Designing an antibody Fv against RuvA

The target is RuvA, a bacterial DNA replication and repair protein, and the sequence used may cover just one domain. The site is a patch of strands and neighboring loops that mixes hydrophobic and charged side chains.

Target sequence: MLNIRAPHVWIVRVQGESMRDAGIYDGGVLIVDRSITARTGQIVLAYVDNQPLVKRLAKAPDDRWLLESAHPDYKTITPDQYGSIDVFGVVTWDLTKHVR

Starting heavy chain (HC) and light chain (LC): VH: QVQLVQSGGEVKKPGASVKVSCKASGYIFTEDGVSWVRQAPGQGLEWMGWILPEFGLTNYEQKFQGRVTMTTDTSTGTAYMELRSLTSDDTAVYYCARKLLFIVDGPPNGGMDVWGQGTTVTVSS VL: DIQLTQSPDSLAVSLGERATINCKSSQSLSYGPGNINGLAWYQQKPGQPPKLLIYWASRRASGVPDRFSGSGSGTDFTLTISSLQAEDVAVYYCQQDYSQPYTFGGGTKVDIK

Numbering is sequential along each chain. All structures and binding changes here are model predictions, not measurements. Each variant is compared with the parent sequence, the best design so far.

1. Problem: What does HC L57Y do in CDR-H2? Solution: Predicted affinity holds steady, and the parent sequence stays. Leucine rests against target L2 and I4, whereas tyrosine covers I4, R5 and I11 and hydrogen-bonds to the I4 backbone. Losses elsewhere, including HC W50's contact with target I11, may offset the gains.

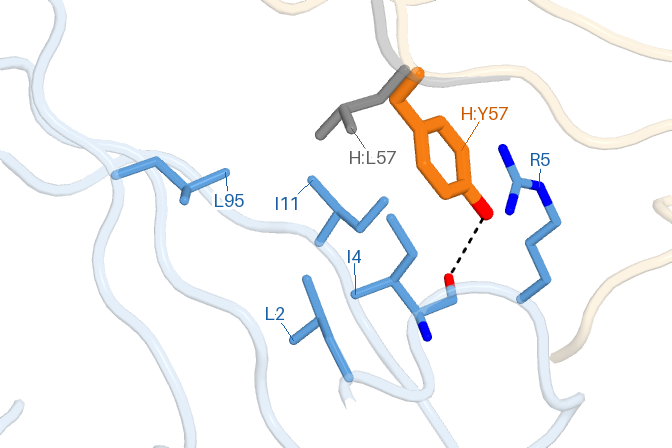
HC L57Y near target L2, I4, R5 and I11, with the old side chain gray, the new one orange and target residues blue. Only one of the repeated predictions is pictured each time, with dashes for its possible hydrogen bonds; the description keeps to bonds found in a majority of the models.

2. Problem: How does LC Y31L, in CDR-L1, fare? Solution: The model finds it about as likely to bind, so it is not kept. Leucine gives up target Y47 but still meets W10 and F88, suggesting that an aliphatic side chain can serve this aromatic patch.

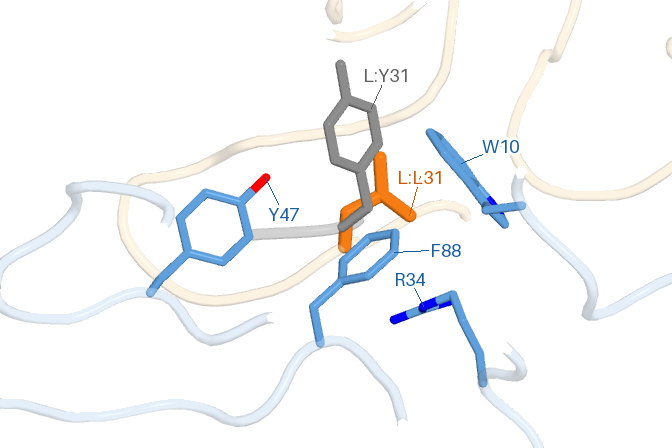
LC Y31L with target W10, R34, Y47 and F88.

3. Problem: What follows from HC F55N/L101I with LC S99A? Solution: Predicted affinity decreases, and the variant is dropped. HC F55 lies across target V29, L95, T96 and K97, while the small, polar asparagine only grazes L95. HC I101 adds contact with target V12, and LC A99 trades a hydrogen bond to the target P7 backbone for packing. Lost hydrophobic cover at HC 55 is a plausible cause, though it is not isolated.

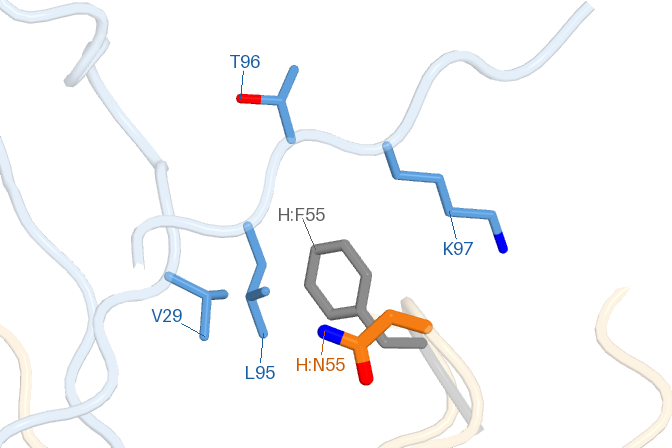
HC F55N with target V29, L95, T96 and K97.

4. Problem: What about HC L101S with LC D97E/Y98R? Solution: This variant is far less likely to bind, by the model, and is discarded. In the parent sequence, HC L101 leans on target R13, LC D97 brushes W10, and LC Y98 packs against W10 and hydrogen-bonds to W10 and R34. Arginine near target R34 could be repelled, but the variant cannot be placed reliably, so the cause is uncertain.

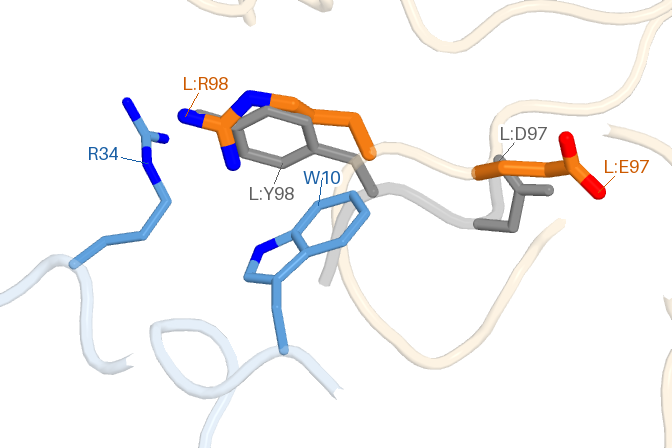
LC D97E/Y98R with target W10 and R34.

5. Problem: How does HC I103G with LC P33K/S99Y compare? Solution: The combination is predicted to diminish binding and is set aside. LC K33 loses proline's packing against target Y47, N50 and D86. LC Y99 meets target P7 and H8 but lacks serine's hydrogen bond. HC 103 touches the target lightly either way, though glycine may loosen CDR-H3. No single substitution can be blamed.

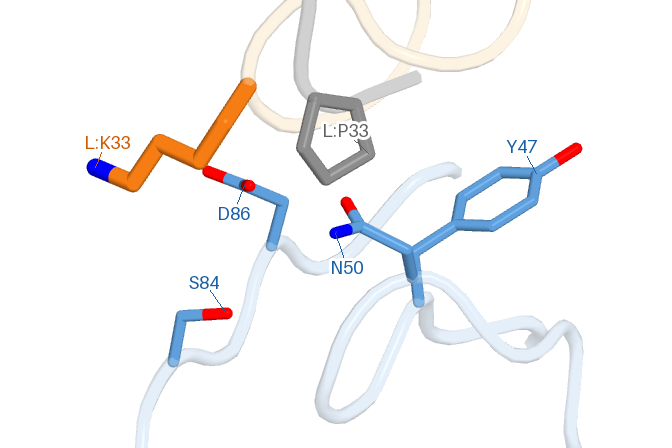
LC P33K with target Y47, N50, S84 and D86.

6. Problem: What is the effect of HC N59Q in CDR-H2? Solution: Predicted affinity is essentially unchanged, leaving the parent sequence in place. The longer amide leaves target R5, hydrogen-bonds to the V9 backbone and contacts I11, apparently an even exchange.

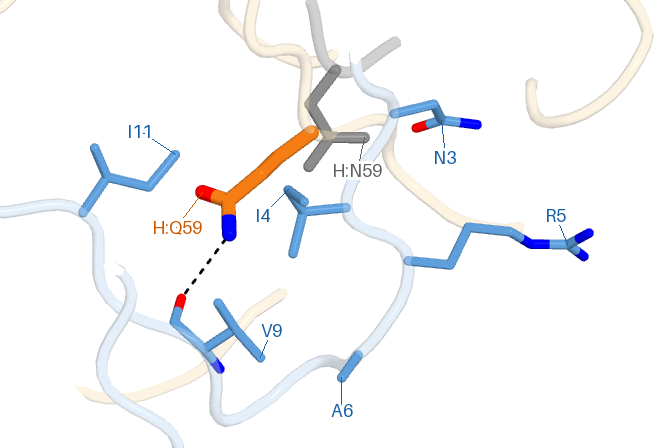
HC N59Q with target R5, V9 and I11.

7. Problem: What does HC D105E do in CDR-H3? Solution: Predicted affinity increases, and this becomes the parent sequence. Aspartate only skims target Q15 and P52, while glutamate packs against L53. Since the charge is the same, the extra methylene's reach probably matters. A hydrogen bond also appears between framework HC Q65 and target R5.

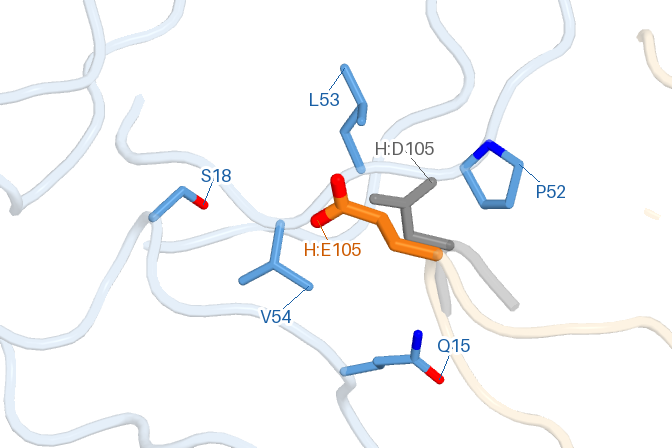
HC D105E with target Q15, P52, L53 and V54.

8. Problem: How does HC L52N, in CDR-H2, fare? Solution: It is predicted to diminish binding sharply and is rejected. Leucine sits against target V29, whereas asparagine makes no lasting target contact, and the bond from HC Q65 to target R5 disappears. A polar amide likely makes a poor partner for this nonpolar spot.

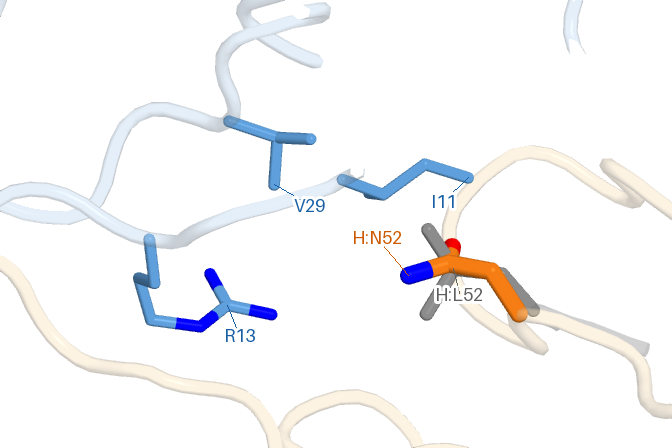
HC L52N with target I11, R13 and V29.

9. Problem: What follows from HC I103T/E105D with LC P33G? Solution: Predicted affinity decreases steeply, so the parent sequence stays. All three positions go from packing to glancing contact: HC 103 with target R13, HC 105 with L53, and LC 33 with Y47 and D86. Undoing variant 7 probably accounts for part of the drop, and the other smaller side chains may add to it.

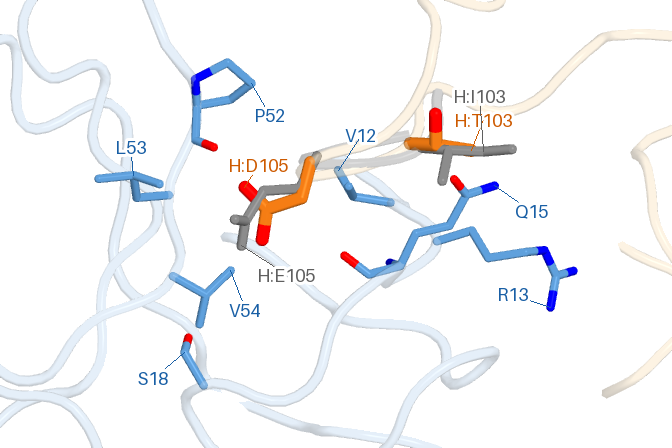
HC I103T/E105D with target R13, Q15, P52 and L53.

10. Problem: What about HC T58I/P108E with LC G32N? Solution: The variant is more likely to bind, by the model, and all three substitutions are carried forward. LC 32, formerly just brushing target D86, now hydrogen-bonds through its backbone to R34. LC Y31 gains target R34 but loses Y47, LC P33 gains V87, and HC F102 gains W10. HC 58 remains peripheral, and HC 108 has no stable target contact. A resettled CDR-L1 may explain the gain, but no substitution is tested alone.

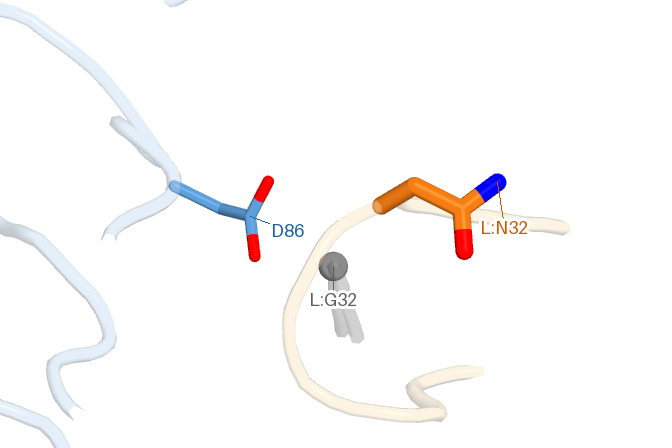
LC G32N with target D86.

11. Problem: What does HC F102P do in CDR-H3? Solution: Predicted affinity decreases, and phenylalanine stays. Proline keeps the main-chain hydrogen bond with target R13 and the contact with V12, but loses W10 and P52. The large ring seems needed to span this hydrophobic surface.

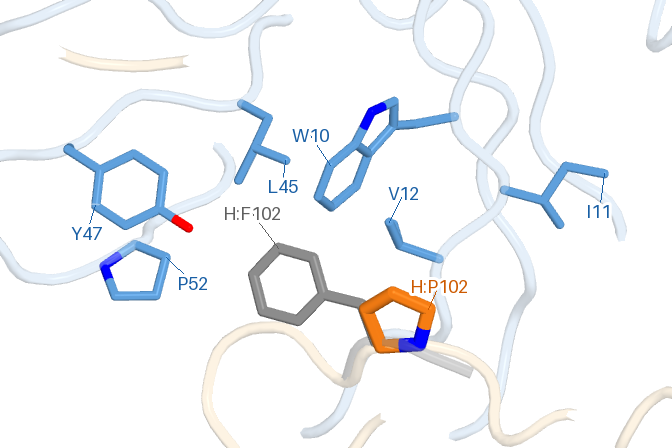
HC F102P with target W10, V12 and P52.

12. Problem: How does LC Q100L, in CDR-L3, compare? Solution: The model rates it less likely to bind, so it is dropped. Both side chains make only faint contact around target R5, and LC I36 loses its contact with target W10. The local contacts do not explain the decline.

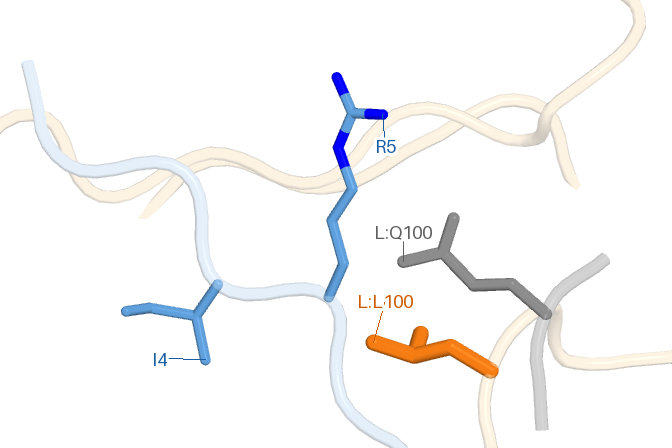
LC Q100L with target I4 and R5.

13. Problem: What is the effect of LC P33R in CDR-L1? Solution: Predicted binding is about level, and proline is retained. Proline lies against target Y47, D86, V87 and F88. Arginine keeps only D86, adding a hydrogen bond from its own backbone. LC Y31 regains target Y47, which may compensate.

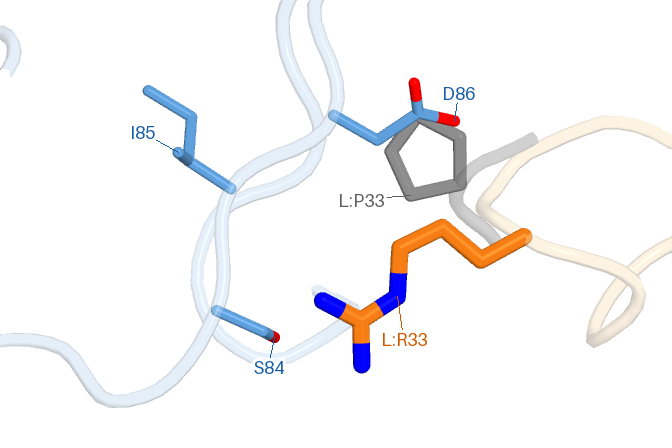
LC P33R with target S84, I85 and D86, the old binder overlaid on the new pose.

14. Problem: How does LC N35K, in the same loop, fare? Solution: Predicted affinity scarcely moves, and the parent sequence stays. Neither residue holds a contact with the target. LC Y31 shifts from target W10 toward Y47 and D86. As in variant 13, LC N32 loses its bond to target R34 at no net cost, so that bond appears dispensable.

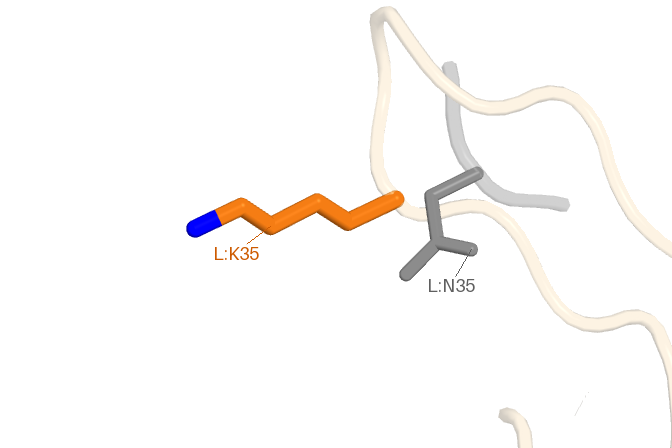
LC N35K, with no target residue close enough to draw.

15. Problem: What does HC F55M do in CDR-H2? Solution: It is about as likely to bind, by the model, and is not adopted. Methionine keeps target V29 but releases L95, T96 and K97. HC E54 loses its salt bridge to target R13, while HC T30 gains a hydrogen bond to it. Together with variant 3, this suggests that nonpolar contact with V29 matters more than the ring.

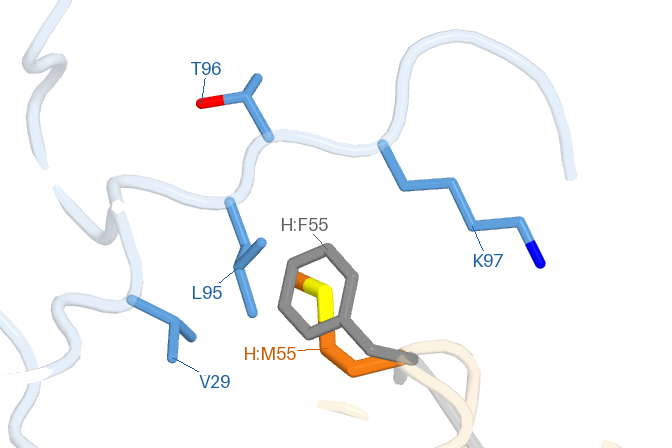
HC F55M with target V29, L95, T96 and K97.

The best design is variant 10, carrying HC T58I/D105E/P108E and LC G32N. Its predicted affinity is far above the start's, and its interface is modelled with confidence.

Final sequences: VH: QVQLVQSGGEVKKPGASVKVSCKASGYIFTEDGVSWVRQAPGQGLEWMGWILPEFGLINYEQKFQGRVTMTTDTSTGTAYMELRSLTSDDTAVYYCARKLLFIVEGPENGGMDVWGQGTTVTVSS VL: DIQLTQSPDSLAVSLGERATINCKSSQSLSYNPGNINGLAWYQQKPGQPPKLLIYWASRRASGVPDRFSGSGSGTDFTLTISSLQAEDVAVYYCQQDYSQPYTFGGGTKVDIK

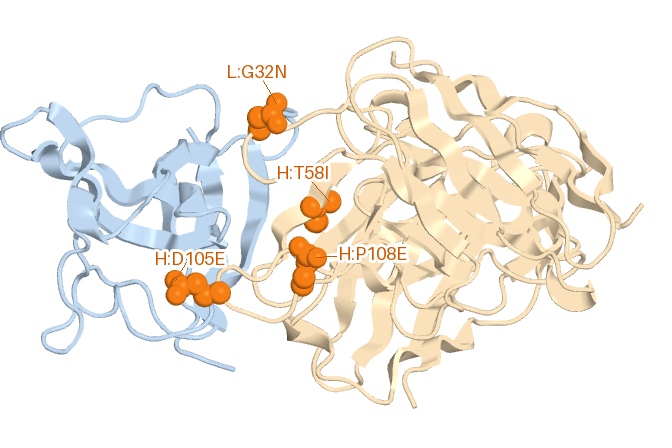
The final complex, with the target pale blue, the binder pale orange and side chains that differ from the start as orange spheres.

The predictions favor a CDR-H3 that pairs its backbone with target R13 and Q15, through HC F102 and V104, while covering the hydrophobic surface alongside. They prefer a large ring at HC 102 for target W10, V12 and P52, and glutamate over aspartate at HC 105 to reach L53. HC V104, never varied, also covers target L45 and V54.

Target V29 appears to want nonpolar partners: leucine at HC 52, and phenylalanine or methionine at HC 55. Target W10 and F88 accept tyrosine or leucine at LC 31, while HC 57, HC 59, LC 33 and LC 35 each tolerate an alternative.

The model disfavors asparagine at HC 52, proline at HC 102 and leucine at LC 100. Asparagine at HC 55, smaller residues at HC 103 and arginine at LC 98 also warrant caution, although they appear only in combinations.